# Substitutions Against a Metal-Sensing Repressor

Near the end of this target's chain sits a phenylalanine, the only aromatic side chain at the site where the binder docks. Around it lies a mostly greasy helical surface, with a few charged and polar residues toward the edges. The target is a metal-sensing transcriptional repressor from Lichenihabitantaceae, a protein that controls genes in response to metal; the sequence shown may be one domain of it. The binder is a 78-residue minibinder that meets this surface with two helices.

The structures and the effects described here are all computed predictions; no experiment has tested them.

Target sequence: MDIGAGTNNKREAAEKVAIIQRLARIEGQVRGLKQMAEGERRTLDQIQQVNAVVAALREVALLSISQEVKAQLAGMAASPAESGGDVQNLVELLRSTFRLV

Starting binder sequence: DDDDDDFEEELENLEYSMSFRKKVRKEFEEALKELRELVKGNKKYEKLVKELSETYDRKDKVSEEMFKKAIEKLKKLQ

This is the structural model for those sequences.
């Protein structure tokens, strides 16, 4: 966390903002989907919108996993003596990418 | 006209899925390269990382073949 002080903090803040901005857009997409379901839009049109929301969520998940993987790898490189449980955690995190595809 | 739009949309969805899988593969391979160096010399962790890599390669190959077959089927329906 505090390894590489000031530049890491700014990078982490920017990365968090990017995730939050993408999620804000997805909130709007879901709100639009709810309006479609309340109206008389055809089921096929609604499913196409669901697929768009799912794709947007997958992009957020990949971005979040990539950011966390990079952070954990940097931490392991900086503090090798503390890495025992970190390897298992990182393997499980990388395994979660299988669910995105 | 509506059939043409449905066909193009299905093909675009499949191509997106293939592109996204390549994106995941790239991120996975970059992380795996660094992780291998970090666990070098520890036989327990080297084995764990090797098993992860082998599992991923199998899943990725199956998924690629599935998408290729789906695209071939759509092109034959034109």
């Amino acid at each position: 966390m505090d390894i590489g002080a000031g530049t890491n903090n700014k990078r982490e803040a920017a990365e968090k903002v990017a995730i939050i901005q993408r999620l804000a857009r997805i909130e709007g997409q879901v709100r639009g989907l709810k309006q479609m379901a309340e109206g008389e839009r055809r089921t096929l049109d609604q499913i196409q919108q669901v697929n768009a929301v799912v794709a947007a969520l997958r992009e957020v998940a990949l971005l979040s996993i990539s950011q966390e993987v990079k952070a954990q790898l940097a931490g392991m490189a900086a503090s090798p003596a503390e890495s025992g449980g970190d390897v298992q955690n990182l393997v499980e995190l990388l395994r979660s990418t299988f669910r995105l595809v | 006209d509506d059939d043409d739009d449905d066909f193009e949309e299905e093909l675009e969805n499949l191509e997106y899925s293939m592109s996204f899988r390549k994106k995941v593969r790239k991120e996975f391979e970059e992380a795996l390269k660094e992780l291998r160096e970090l666990v070098k010399g520890n036989k327990k962790y080297e084995k764990l990382v090797k098993e992860l890599s082998e599992t991923y390669d199998r899943k990725d190959k199956v998924s690629e073949e599935m998408f290729k077959k789906a695209i071939e089927k759509l092109k034959k329906l034109q």

The phenylalanine is the target's Phe98. In the starting model, the binder's Phe28, Leu52, Thr55, Tyr56 and Lys59 all lay against it. Each step below was compared with the best design so far, called the reference.

## Step 1: glutamate in place of Asp5, phenylalanine in place of Tyr56

This pair, one substitution in each helix, was predicted to be beneficial, and it became the new reference. Residue 5 had no steady target contact before or after. In helix 2, Tyr56 had rested on the target's Phe98; Phe56 kept that contact and added Val101. Losing a polar hydroxyl beside two hydrophobic residues may have helped, but this step alone could not separate the two substitutions.

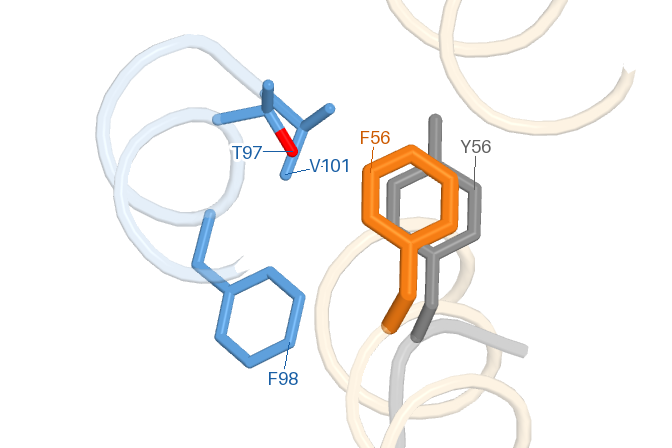
Phenylalanine in place of the binder's Tyr56, with the old side chain in gray, the new one in orange, and the target's Thr97, Phe98 and Val101 in blue. Each close-up shows one of several predicted models, with close polar atoms joined by dashes; the description keeps to bonds found in a majority of the models.

## Step 2: glutamate in place of Leu48

This helix 2 substitution was predicted to be neutral, and the reference stayed as it was. Leu48 had sat against the target's Val91. Glu48 gave up that hydrophobic contact and formed a hydrogen bond with the target's Gln88, while the binder's Asp2 gained a salt bridge with Arg42. The new polar contacts may have roughly paid for the lost greasy one.

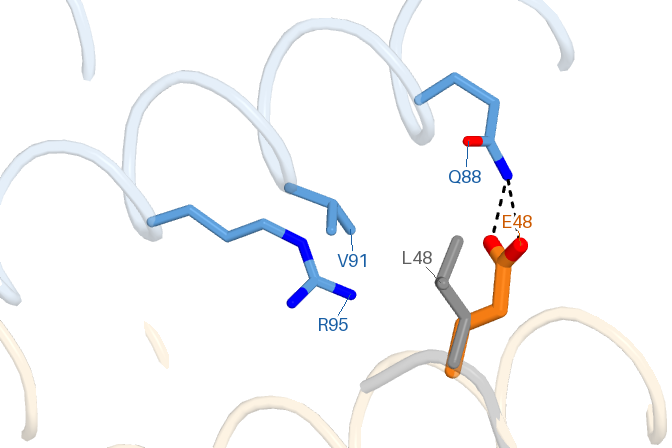
Glutamate in place of the binder's Leu48, shown with the target's Gln88, Val91 and Arg95.

## Step 3: phenylalanine in place of Glu27

Computed binding went up with this single substitution in helix 1, and it was carried forward as the reference. Glu27 had touched only the target's Leu62. Phe27 reached Leu62, Ile65, Ser66, Val69, Leu94 and Thr97. The likely reason is that a large aromatic side chain suits this mostly hydrophobic patch better than a charged one.

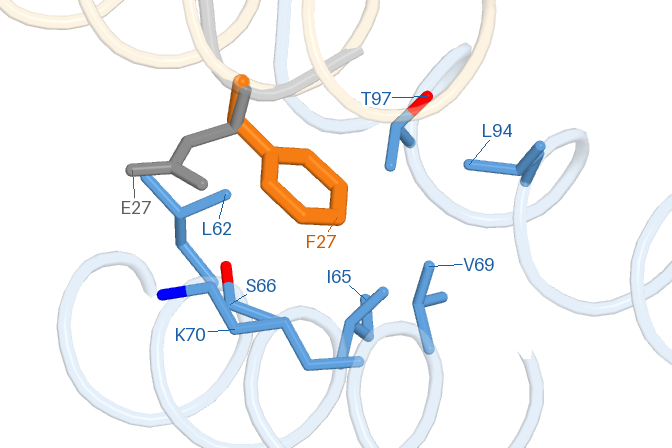
Phenylalanine in place of the binder's Glu27, shown with the target's Leu62, Ile65, Ser66, Val69, Lys70, Leu94 and Thr97.

## Step 4: asparagine in place of Arg21, glutamate in place of Thr55

Together these were expected to reduce affinity, so the reference was kept. Asn21, in helix 1, still leaned on the target's Val101, as Arg21 had. Glu55, in helix 2, stayed against Phe98 and gained a salt bridge with Arg95. Elsewhere, the binder's Asp6 lost its salt bridge with Arg42, Val24 lost Leu100 and Phe27 lost Leu62. Those losses may have outweighed the new charge pair; which substitution was responsible is unresolved.

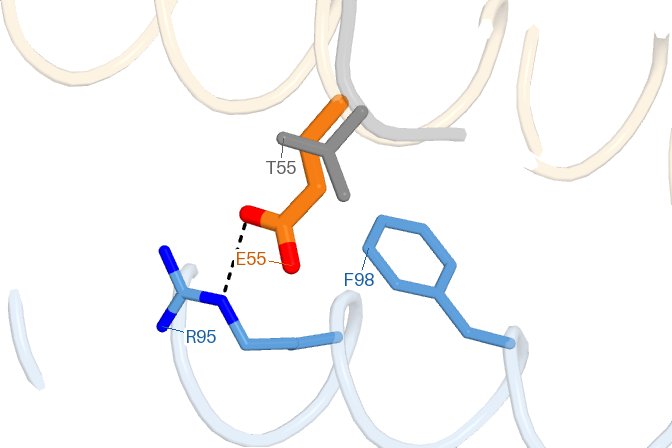
Glutamate in place of the binder's Thr55, shown with the target's Arg95 and Phe98.

## Step 5: tyrosine in place of Phe56

Predicted binding was weaker with this lone substitution, and the reference stood. It restored the original residue in helix 2. Tyr56 still met the target's Phe98 but no longer touched Val101, and the losses at Asp6, Val24 and Phe27 seen in the previous step appeared again. Since nothing else was changed, this step isolates the preference at position 56: the model favored the side chain without the hydroxyl, plausibly because its surroundings are hydrophobic.

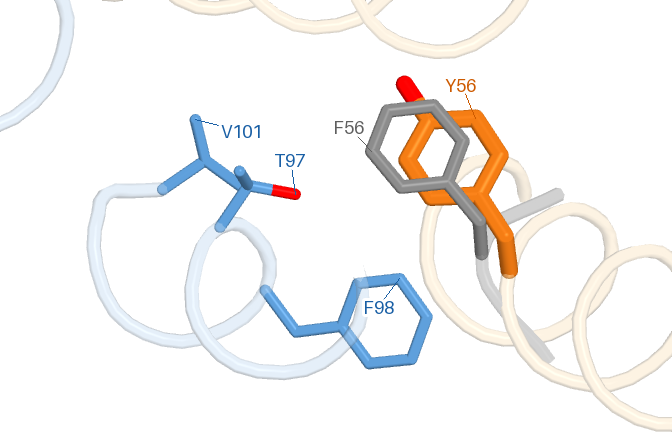
Tyrosine in place of the binder's Phe56, shown with the target's Thr97, Phe98 and Val101.

## Step 6: proline in place of Val24, leucine in place of Thr55

This pair was predicted to be strongly deleterious, and it was not carried forward. Val24, in helix 1, had been in contact with the target's Leu62, Leu100 and Val101, and Thr55, in helix 2, with Phe98. With both replaced, the model could no longer place the binder reliably, so there are no new contacts to read. Proline disrupts helices, which makes it the likelier cause, though Leu55 was never tested apart from it.

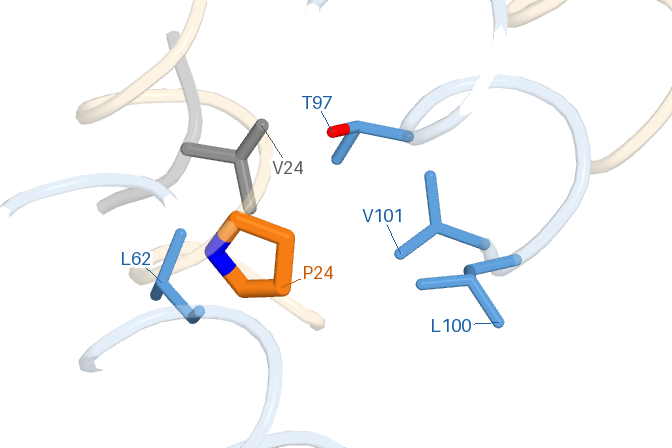
Proline in place of the binder's Val24, shown with the target's Leu62, Thr97, Leu100 and Val101.

## Step 7: leucine in place of Asp6, arginine in place of Ser17

Computed binding rose with these two helix 1 substitutions, which became part of the reference. Asp6 had formed a salt bridge with the target's Arg42 and touched Leu44; Leu6 only grazed Leu44. The neighboring Glu5 now bridged Arg42 and rested on Leu44, and the binder's Glu9 gained a hydrogen bond to Asn51. Ser17 had made no steady contact, whereas Arg17 lay along the target's Arg58 despite their like charges. Glu5 may have made up for the loss of Asp6, but the contacts do not show which substitution brought the gain.

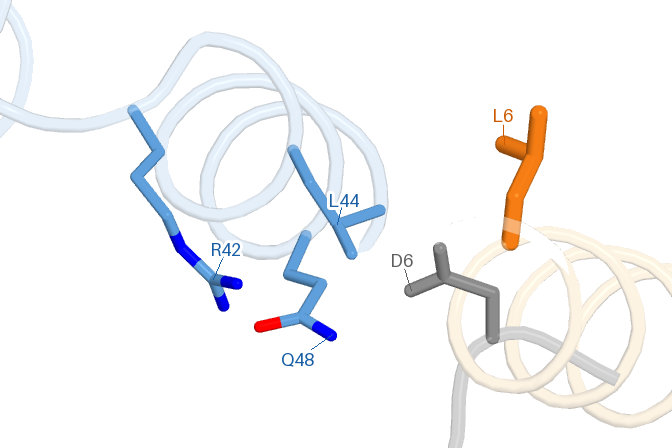
Leucine in place of the binder's Asp6, shown with the target's Arg42, Leu44 and Gln48.

## Step 8: arginine in place of Glu5, lysine in place of Glu34

The pair was predicted to be neutral, leaving the reference unchanged. Glu5 had bridged the target's Arg42 and touched Leu44. Arg5 kept Leu44 but faced the like charge of Arg42, while gaining a salt bridge with Asp45 and a hydrogen bond to Gln48. Lys34, also in helix 1, still covered Leu73 as Glu34 had. The new partners of Arg5 may have offset the lost attraction to Arg42.

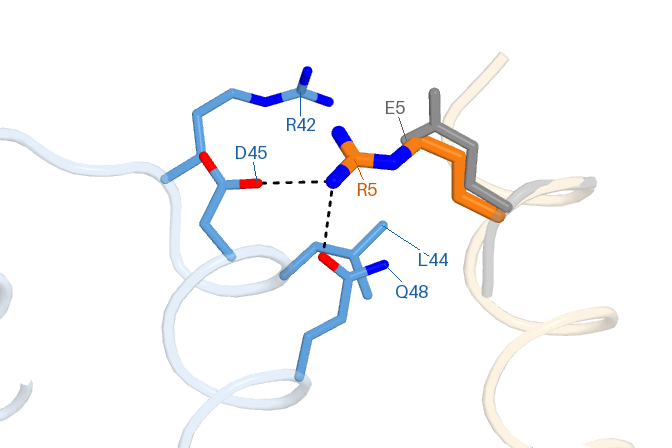
Arginine in place of the binder's Glu5, shown with the target's Arg42, Leu44, Asp45 and Gln48.

## Step 9: lysine in place of Arg17, alanine in place of Thr55

Predicted binding was about as strong as before, so the reference remained. Arg17 had lain against the target's Arg58; Lys17 made no steady contact. In helix 2, Ala55 kept the contact with Phe98 that Thr55 had made. The binder's Asn13 also settled against Asn51, and Lys59 gained a hydrogen bond to the backbone of Phe98. The lost contact with Arg58 may have been worth little, since it brought two positive charges together.

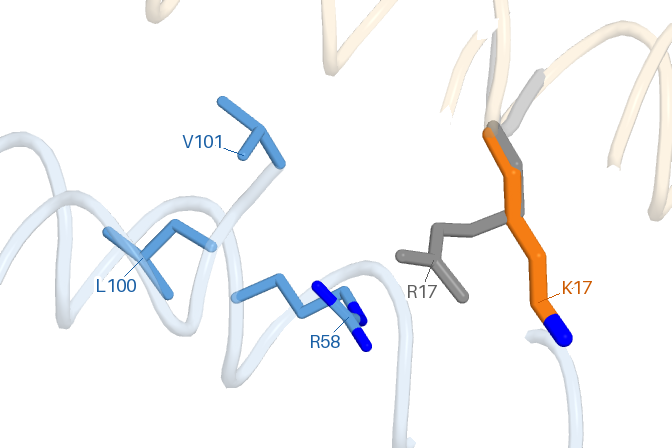
Lysine in place of the binder's Arg17, shown with the target's Arg58, Leu100 and Val101.

## Step 10: threonine in place of Glu34, arginine in place of Lys59

No real change in affinity was expected from this pair, and the reference held. Thr34, in helix 1, stayed on the target's Leu73, as Glu34 had. Arg59, in helix 2, kept the contact of Lys59 with Phe98 and added a hydrogen bond to that residue's backbone. The extra bond brought no visible gain, perhaps because the main contacts were already in place.

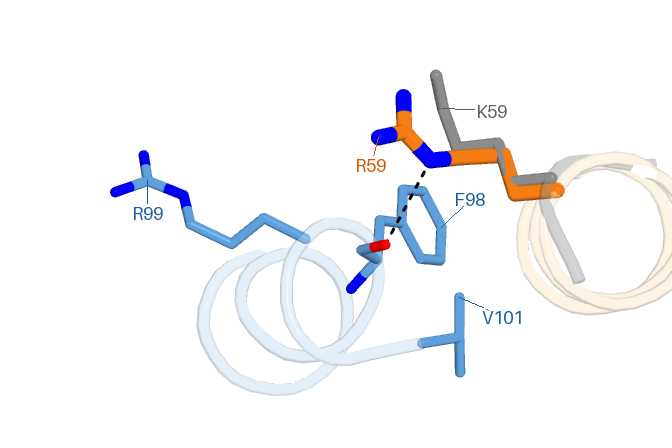
Arginine in place of the binder's Lys59, shown with the target's Phe98, Arg99 and Val101.

## Step 11: glutamine in place of Arg17, histidine in place of Tyr45

These substitutions were predicted to be neutral together, and neither was adopted. Gln17 lost the contact of Arg17 with the target's Arg58. In helix 2, Tyr45 had touched Gly84 and Val87 and formed a hydrogen bond to the backbone of Gly84. His45 kept the packing without the bond, and the binder's Leu48 lost Val91. The preserved packing around residue 45 may have mattered more than the hydrogen bond.

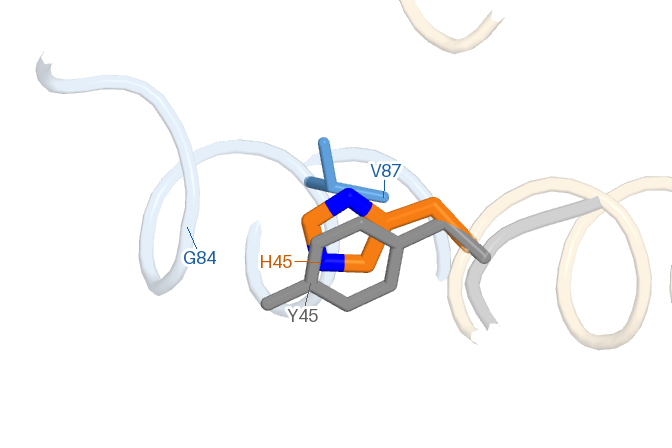
Histidine in place of the binder's Tyr45, shown with the target's Gly84 and Val87.

## Step 12: phenylalanine in place of Tyr45

On its own, this substitution left computed binding level, and the reference did not move. Phe45 still lay against the target's Gly84 and Val87 but lacked the hydrogen bond to the backbone of Gly84. With no other change present, the result suggests that the hydroxyl of Tyr45 contributed little in the model.

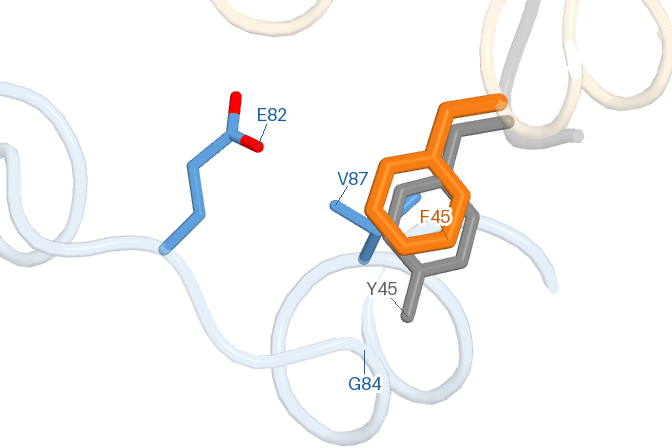
Phenylalanine in place of the binder's Tyr45, shown with the target's Glu82, Gly84 and Val87.

## Step 13: glutamate in place of Val24, leucine in place of Phe28

Predicted binding was far weaker with this helix 1 pair, and the reference was retained. Val24 had touched the target's Leu62, Leu100 and Val101; Glu24 held only Leu62. Phe28 had rested on Leu94, whereas Leu28 met Thr97 instead. The binder's Arg17, Phe27 and Thr55 also lost contacts with Arg58, Leu62 and Phe98, respectively. A charge placed among hydrophobic residues is a plausible cause, but the smaller side chain at 28 may have contributed.

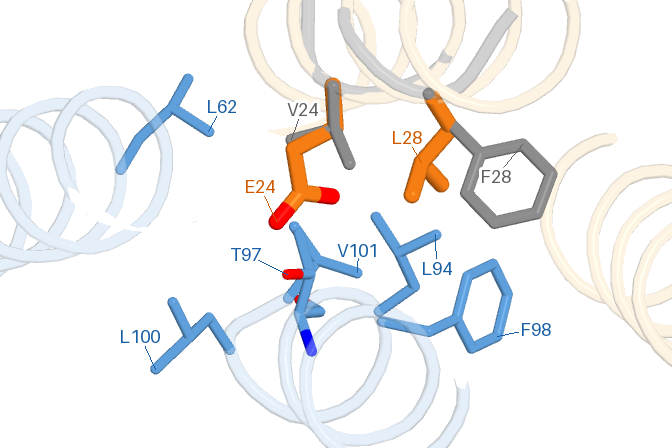
Glutamate in place of the binder's Val24 and leucine in place of its Phe28, shown with the target's Leu62, Leu94, Thr97, Phe98, Leu100 and Val101.

## Step 14: alanine in place of Asp2, alanine in place of Ser63

The two alanines were predicted to be neutral, so the reference carried on. Asp2, in helix 1, had formed a salt bridge with the target's Arg42; Ala2 merely brushed Leu44. Ala63, in helix 2, kept the contact of Ser63 with Val101. Glu5 also bridges Arg42 in the reference, which may explain why Asp2 could be spared.

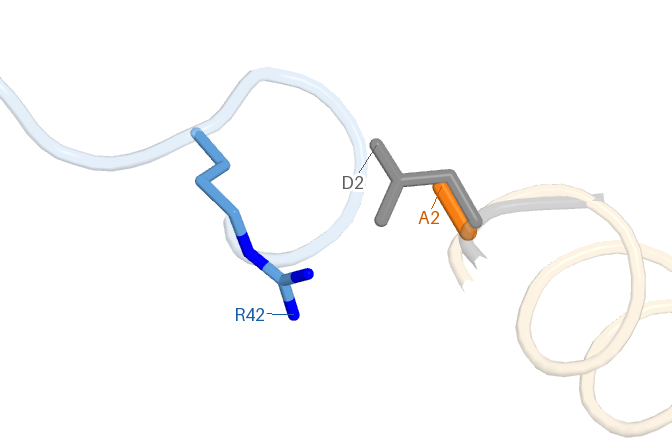
Alanine in place of the binder's Asp2, shown with the target's Arg42.

## Step 15: glutamine in place of Asp2, alanine in place of Leu35

Computed binding was essentially unchanged, and the reference stayed. Gln2 lost the salt bridge and made only passing contact with the target's Arg42 and Leu44. Leu35, also in helix 1, had sat on Leu90; the smaller Ala35 just skimmed Leu73 and Leu90. Both contacts grew weaker without a predicted cost, which the contacts themselves do not explain.

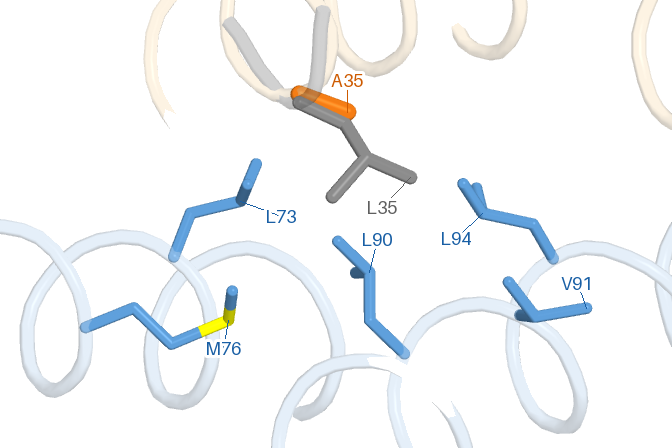
Alanine in place of the binder's Leu35, shown with the target's Leu73, Met76, Leu90, Val91 and Leu94.

## Step 16: leucine in place of Glu34, glutamate in place of Asp60

This pair was expected to reduce affinity, and the reference was kept. Leu34, in helix 1, remained on the target's Leu73. In helix 2, Asp60 had made slight contact with Val101, which Glu60 lost. The binder's Asn13 gained Asn51, but Arg17, Leu48 and Phe56 lost Arg58, Val91 and Val101, respectively. These scattered losses fit the decline without showing which substitution caused it.

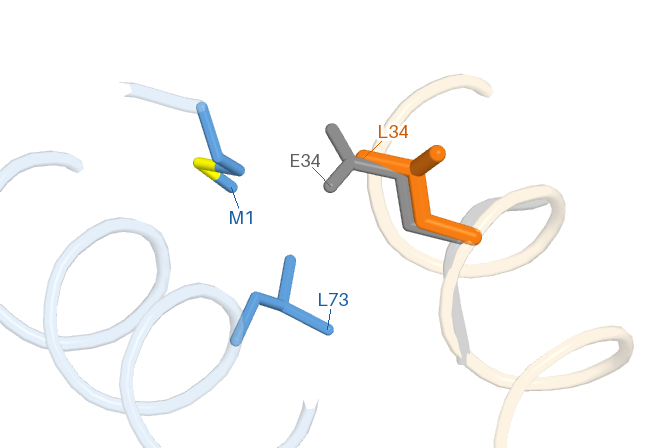
Leucine in place of the binder's Glu34, shown with the target's Met1 and Leu73.

## The final design

The best design was the reference set at step 7. It carries Glu5, Leu6, Arg17, Phe27 and Phe56, and its predicted binding was far stronger than that of the starting design.

Final binder sequence: DDDDELFEEELENLEYRMSFRKKVRKFFEEALKELRELVKGNKKYEKLVKELSETFDRKDKVSEEMFKKAIEKLKKLQ

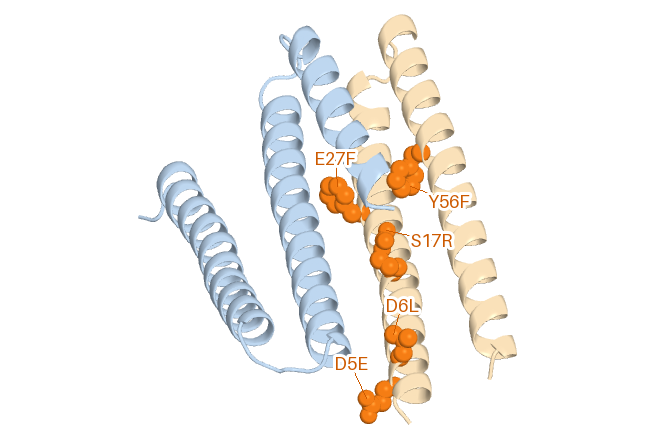
The whole final complex, with the target in pale blue, the binder in pale orange, and the side chains that differ from the start as orange spheres.

## What this target wants from a binder

The predictions favor a hydrophobic core on helix 1, backed by helix 2. The clearest lessons come from single substitutions: a large aromatic at 27, over the target's Leu62, Ser66 and Val69, was preferred to glutamate, and phenylalanine at 56, against Phe98 and Val101, was preferred to tyrosine. Val24 belongs to the same greasy region. Proline and glutamate there both accompanied large predicted losses, so both are best avoided, although each was tried alongside another substitution. Phe20, Leu38 and Leu52 also make hydrophobic contacts, but they were never varied.

The edges were more forgiving. Position 45 needs packing against Gly84 and Val87 more than a hydrogen bond, and position 48 accepted either leucine or glutamate. Near Arg42, an acidic residue at 5 offers a sensible charge match, though arginine was also tolerated there in a paired test. Position 17 did not depend on arginine. At 34, polar side chains held level in paired tests, while leucine appeared in a weaker pair. At 55, small residues such as threonine or alanine look safest; glutamate and leucine occurred only in weaker pairs, so the case against them remains unproven.